A tryptophan, flanked along its helix by other aromatic residues, is the most distinctive feature of this site on a Bacteroidota protein, the bifunctional glucose-6-phosphate/mannose-6-phosphate isomerase C-terminal domain-containing protein. A 75-residue helical minibinder was mutated against it, and each design was compared with the best so far, called the working design. All structures and binding effects here were computed, and none was measured in a laboratory.

Target sequence: MLFHYRLIDLGFEEGVKSAIKLLDKNEKKIRKEAVRVAKKLNKKTPVIYGCAGYEGAAVRFRQQLNENAKVLCWHHVIPEMNHNELVGWTQKGKYAVVFLRNENDYERNQMRIDINKKIISQHAKTIIEIFSKGESAIENTLYLIHLCDWVSFYLSEIRKVDATEVKVIDYLKSELGK

Starting binder sequence: DERREKRNYLRLLEIRLKRLYRQARDAKSDSDREEYLFLILLTFIAAYRDLRKLYGDKKAYEYLEAARKYVRRRR

The first mutation was Leu42Ala, in the binder's second helix. The starting design could not be placed reliably on the target, so Leu42 had no known partners. The result was a large predicted gain, and this became the working design. Ala42 rested against the target's Ile145. A small side chain probably let the helix approach a surface that leucine had held at a distance.

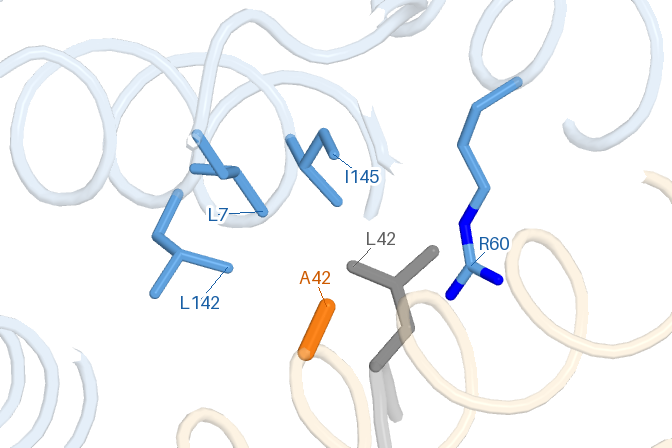
Leu42Ala near target Leu7, Arg60, Leu142 and Ile145, with the old side chain gray, the new one orange and target residues blue. In every panel, a dashed line is a polar contact in that particular model; the discussion ignores those that don't recur across predictions.

Tyr9Met and Arg75Lys came next. Tyr9, in the first helix, lay against the target's Trp150 and Phe153, while the terminal Arg75 had no consistent partner. This design was predicted to bind far worse and was dropped. It had no dependable placement on the target. Losing a ring beside the target's aromatics is a plausible cause, though neither mutation was tried alone.

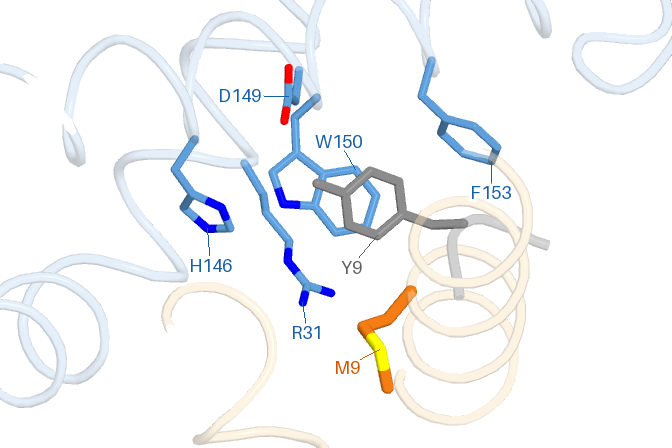
Tyr9Met with target Asp149, Trp150 and Phe153.

Arg11Gly removed a first-helix side chain that made no lasting contact with the target. It was predicted to weaken binding greatly and was discarded. The binding geometry became uncertain, which the contacts do not explain. Glycine makes a backbone more flexible and may have destabilized the helix here.

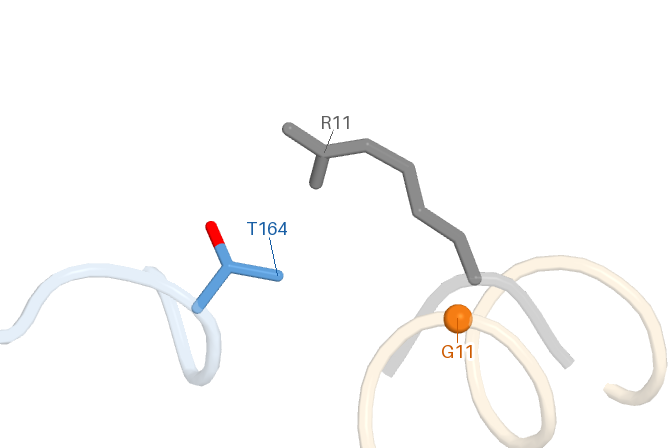
Arg11Gly beside target Thr164.

One design combined Lys6Tyr, Ile45Val and Arg68Phe. Lys6 had pressed against the target's like-charged Arg31, Ile45 had touched target Val16 and Ile20, and Arg68, in the third helix, had formed a salt bridge with target Glu13. The combination was expected to be a stronger binder and became the working design. Tyr6 stayed against Arg31, Val45 retained Ile20, and Phe68 spread across Glu13, Val16 and Lys17 of the target. Binder Glu65 gained a salt bridge to Lys17, although contacts with target Arg60 were lost. Relieved repulsion and broader nonpolar contact may both have helped.

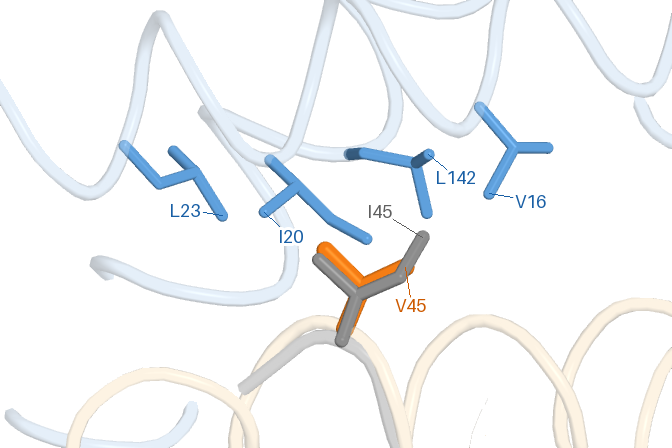
Ile45Val among target Val16, Ile20, Leu23 and Leu142.

Asn8His and Leu12Glu altered the first helix, where Asn8 met the target's Phe153 and Leu12 met its Asn68, Ala163 and Thr164. A large loss was predicted, and the pair was set aside. No reliable arrangement of the complex emerged. Burying a charge in place of leucine would be costly, but histidine may have contributed too.

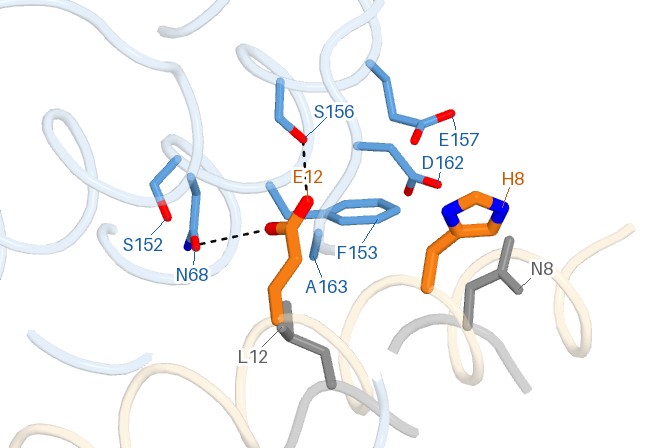
Asn8His and Leu12Glu near target Asn68, Phe153 and Ala163.

Glu35Lys and Ala46Tyr changed two second-helix residues that only grazed the target, at its Phe3 and His146 respectively. The design was expected to be a much weaker binder and was not kept. Lys35 found no stable partner, while Tyr46 reached target Leu23, Leu142, Ile145 and His146, and binder Phe68 lost touch with target Lys17. Added contacts need not help: the bulky ring may have crowded a close approach between helices.

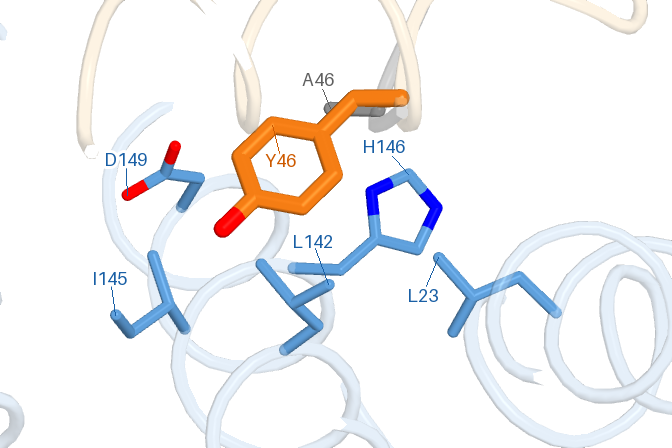
Ala46Tyr with target Leu23, Leu142, Ile145 and His146.

Arg49Lys kept the positive charge of a second-helix residue that formed a salt bridge with the target's Asp24 and lay against its Glu27. Predicted binding was essentially unchanged, so the working design stood. Lys49 only brushed those two acids, while binder Phe38 and Leu39 picked up contacts with target Ile145 and Arg60. The salt bridge was apparently worth little, or its loss was offset.

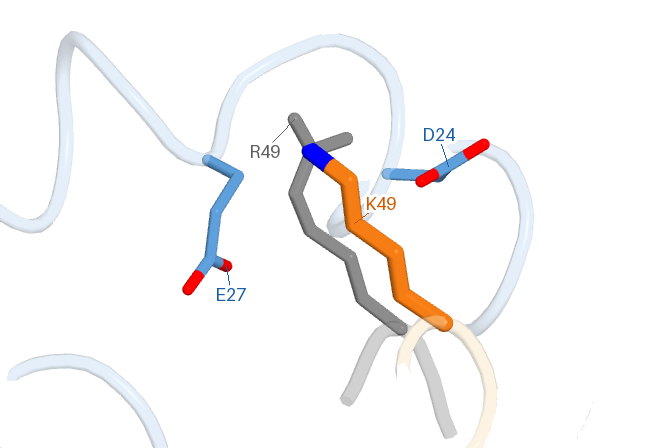
Arg49Lys beside target Asp24 and Glu27.

Leu20Ile replaced a first-helix residue that had no regular contact with the target. Binding was predicted to be far worse, and leucine stayed. The binder no longer settled into a clear position, and no lost contact accounts for this. Isoleucine branches close to the backbone and may have disturbed the binder's own fold.

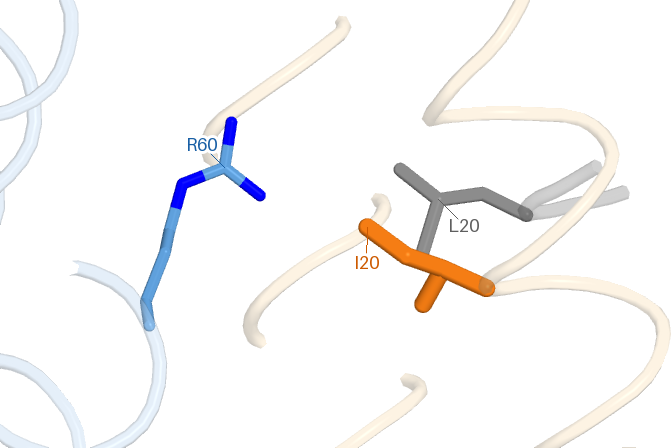
Leu20Ile with target Arg60.

Glu5Arg was paired with Arg72Gln. Glu5 had touched the target's Trp150 and hydrogen-bonded to its Tyr154, and Arg72 had formed a salt bridge with its Glu13. The prediction was about the same as for the working design, which was retained. Arg5 lay along target Trp150, Phe153 and Tyr154 and paired with Glu157, but Gln72 lost contact, and binder Glu65 lost its bridge to target Lys17. Gains at one end of the site may have cancelled losses at the other.

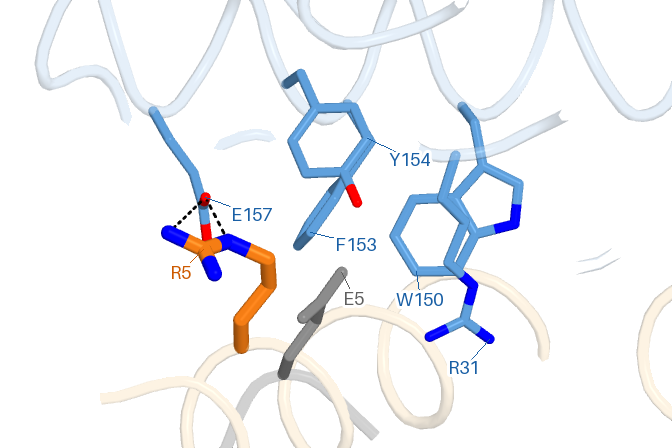
Glu5Arg near target Trp150, Phe153, Tyr154 and Glu157.

Leu41Asp and Arg75Leu followed. Leu41 had leaned on the target's Phe12, and Arg75 by now touched target Leu7 and hydrogen-bonded to its backbone. Together they were predicted to weaken binding sharply, and both were dropped. The complex could not be modelled with confidence. Aspartate is a poor partner for a phenyl ring, and leucine cannot supply arginine's side-chain hydrogen bond, so either could be responsible.

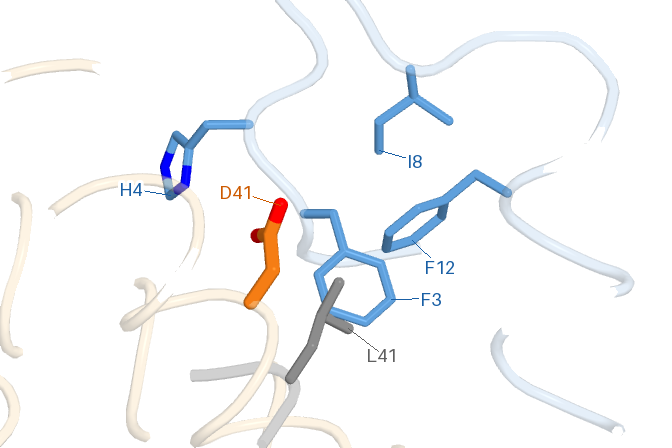
Leu41Asp with target Phe3, Ile8 and Phe12.

Leu12Lys and Phe38Asp put charges at two hydrophobic positions. Leu12 sat against the target's Asn68, Ala163 and Thr164, and Phe38 among its Phe3, Tyr5, Phe12, Thr141 and Leu142. The predicted loss was large, and the working design remained. Again there was no trustworthy placement. Both charges would probably have to shed water at the interface with little compensation, though their separate costs are unknown.

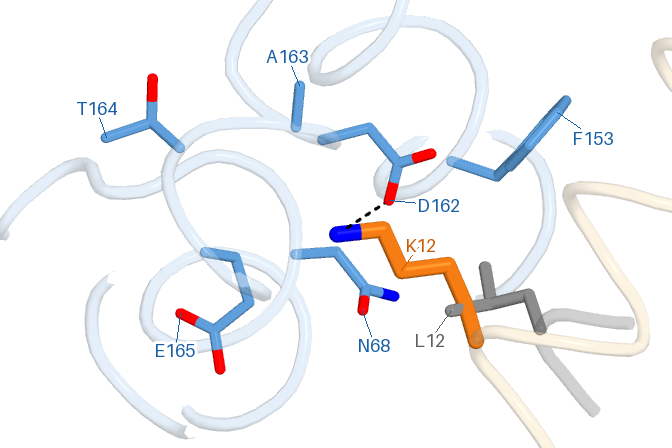
Leu12Lys near target Asn68, Phe153, Ala163 and Thr164.

Arg49Leu returned to the arginine that bridged to the target's Asp24 and touched its Glu27. This design was predicted to bind better and became the working design. Leu49 nestled against target Leu23 and Asp24, and binder Leu39 regained target Arg60, while binder Phe38 left target Phe12. Since lysine had made little difference, the position seems to benefit more from nonpolar contact than from an exposed charge pair.

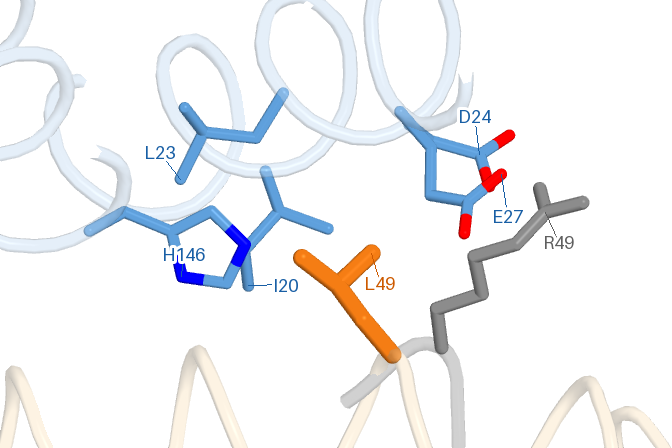
Arg49Leu among target Ile20, Leu23, Asp24, Glu27 and His146.

Tyr9Phe and Arg52Lys were both conservative mutations. Tyr9 lay on the target's Trp150 and Phe153, and Arg52 formed a salt bridge with its Asp24. A stronger binder was expected, and both were carried forward. Phe9 kept the aromatic partners and added target Asp149, while Lys52 preserved the bridge and fitted against Asp24. Binder Glu5 also reached Phe153. Removing the hydroxyl may have let the ring sit more snugly, but the credit cannot be divided.

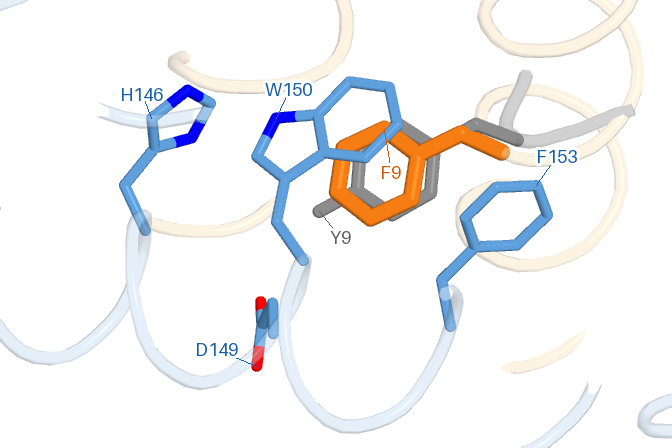
Tyr9Phe with target His146, Asp149, Trp150 and Phe153.

Tyr6Lys restored an original residue, alongside Val45Pro. Tyr6 had been touching the target's Glu27, Arg31 and Trp150, with a hydrogen bond to Glu27, and Val45 touched its Ile20. The pair was predicted to weaken binding and was not adopted. Lys6 formed a salt bridge with Glu27 and Pro45 added target Leu142, but the binder shifted and its Glu5 lost hold of target Phe153 and Tyr154. The missing ring, or proline's distortion of the helix, could explain this.

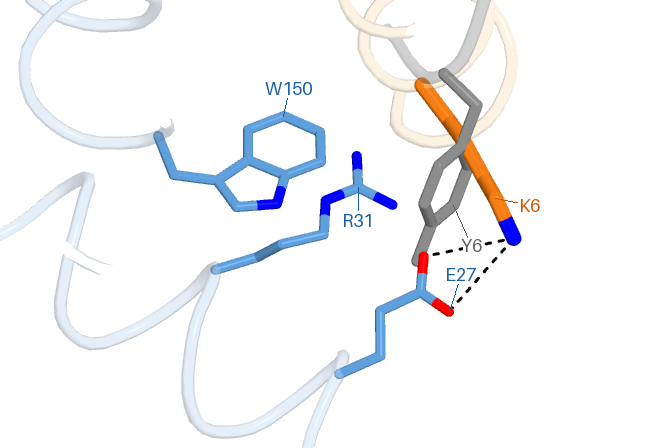
Tyr6Lys beside target Glu27, Arg31 and Trp150.

Glu34Asn neutralized a second-helix residue that formed a salt bridge with the target's Arg6 and a hydrogen bond to the backbone of its Leu7. No real change in binding was predicted, and glutamate stayed. Asn34 still touched Leu7 but made neither polar bond, while binder Phe38 and Val71 gained contacts with target Phe12 and Leu7. Polar bonds to this loop may add little because water competes for them.

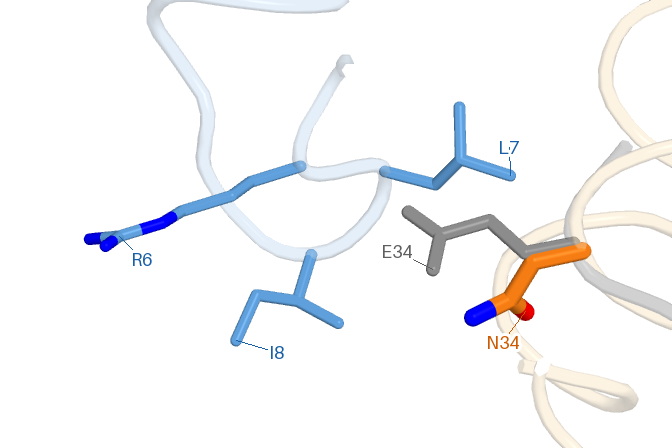
Glu34Asn with target Arg6, Leu7 and Ile8.

Glu35Arg reversed the charge of a residue that now touched the target's Leu2 and Phe3 and hydrogen-bonded to the Leu2 backbone. The design was expected to bind about equally well and was not taken up. Arg35 kept both neighbors without the hydrogen bond. The sign of the charge seems unimportant here, which suggests that Tyr46 was the likelier cause of the earlier loss with Lys35.

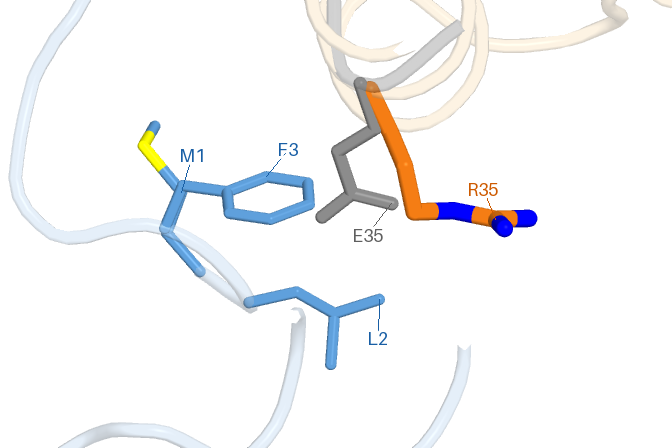
Glu35Arg beside target Met1, Leu2 and Phe3.

Glu35Tyr came with Ala46Gly. Glu35 still lay against the target's Leu2 and Phe3, and Ala46 only skimmed its His146. This brought a predicted gain and a new working design. Tyr35 kept those partners and extended to target Gly56, hydrogen-bonding to its backbone, while Gly46 remained at the fringe of His146. Binder Phe38 and Leu41 gained target Ile8, although some contacts with target Leu7 and a hydrogen bond from binder Tyr6 were lost. The ring's reach may have helped, as may the extra room at position 46.

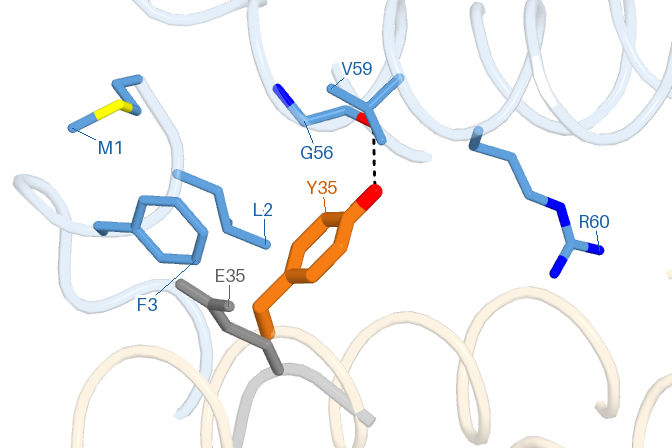
Glu35Tyr near target Leu2, Phe3, Gly56 and Arg60.

Arg11Phe and Arg75Glu replaced two arginines. Arg11 now touched the target's Thr164, and Arg75 lay along its Ile8, Leu10 and Phe12, hydrogen-bonding to the Asp9 backbone. The design was predicted to bind worse and was left behind. Phe11 kept Thr164, but Glu75 retained only Ile8, and binder Phe38 and Leu41 lost contacts with the same loop. The shorter, acidic side chain probably held that loop less well, though Phe11 cannot be excluded as a cause.

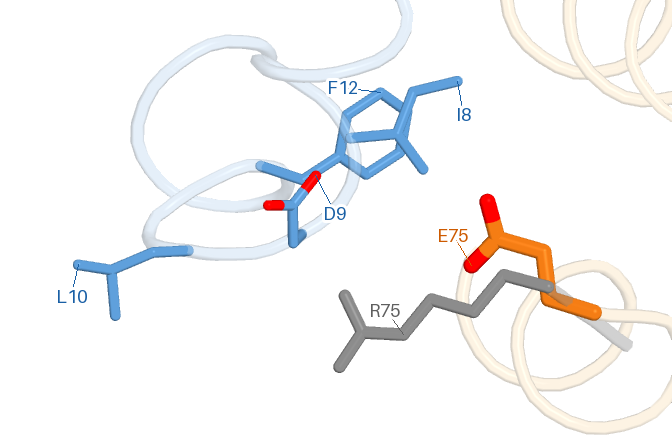
Arg75Glu with target Ile8, Asp9, Leu10 and Phe12.

The best design overall carried Lys6Tyr, Tyr9Phe, Glu35Tyr, Leu42Ala, Ile45Val, Ala46Gly, Arg49Leu, Arg52Lys and Arg68Phe. It had a confidently modelled interface and was predicted to bind far better than the start.

Final binder sequence: DERREYRNFLRLLEIRLKRLYRQARDAKSDSDREYYLFLILATFVGAYLDLKKLYGDKKAYEYLEAAFKYVRRRR

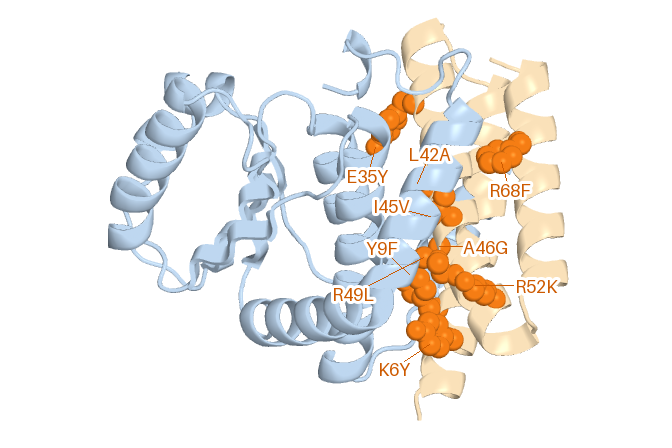
The whole final complex, with the target pale blue, the binder pale orange and side chains that differ from the start as orange spheres.

Against this target, the predictions favor a largely nonpolar interface with small side chains where the helices come closest. The clearest single lessons are alanine at binder position 42, facing target Ile145, and leucine at 49, facing target Leu23. Evidence from combined mutations supports a small residue at 46 and aromatic rings at 6 and 9, around target Trp150. It also supports tyrosine at 35, reaching target Gly56, and phenylalanine at 68, over target Val16. Binder Leu12 near target Ala163, and Phe38 and Leu41 near target Ile8, appear best left hydrophobic. At the edges, the favored design has Lys52 paired with target Asp24 and Arg75 along the target's N-terminal loop, whereas the charges at binder positions 34 and 35 seemed dispensable.

The predictions argue against charges at binder positions 12, 38 and 41, a bulky ring at 46, and possibly proline at 45. They also disfavor glycine at 11 and isoleucine at 20, where the original residues had no steady target contact when mutated and may instead have supported the binder's shape.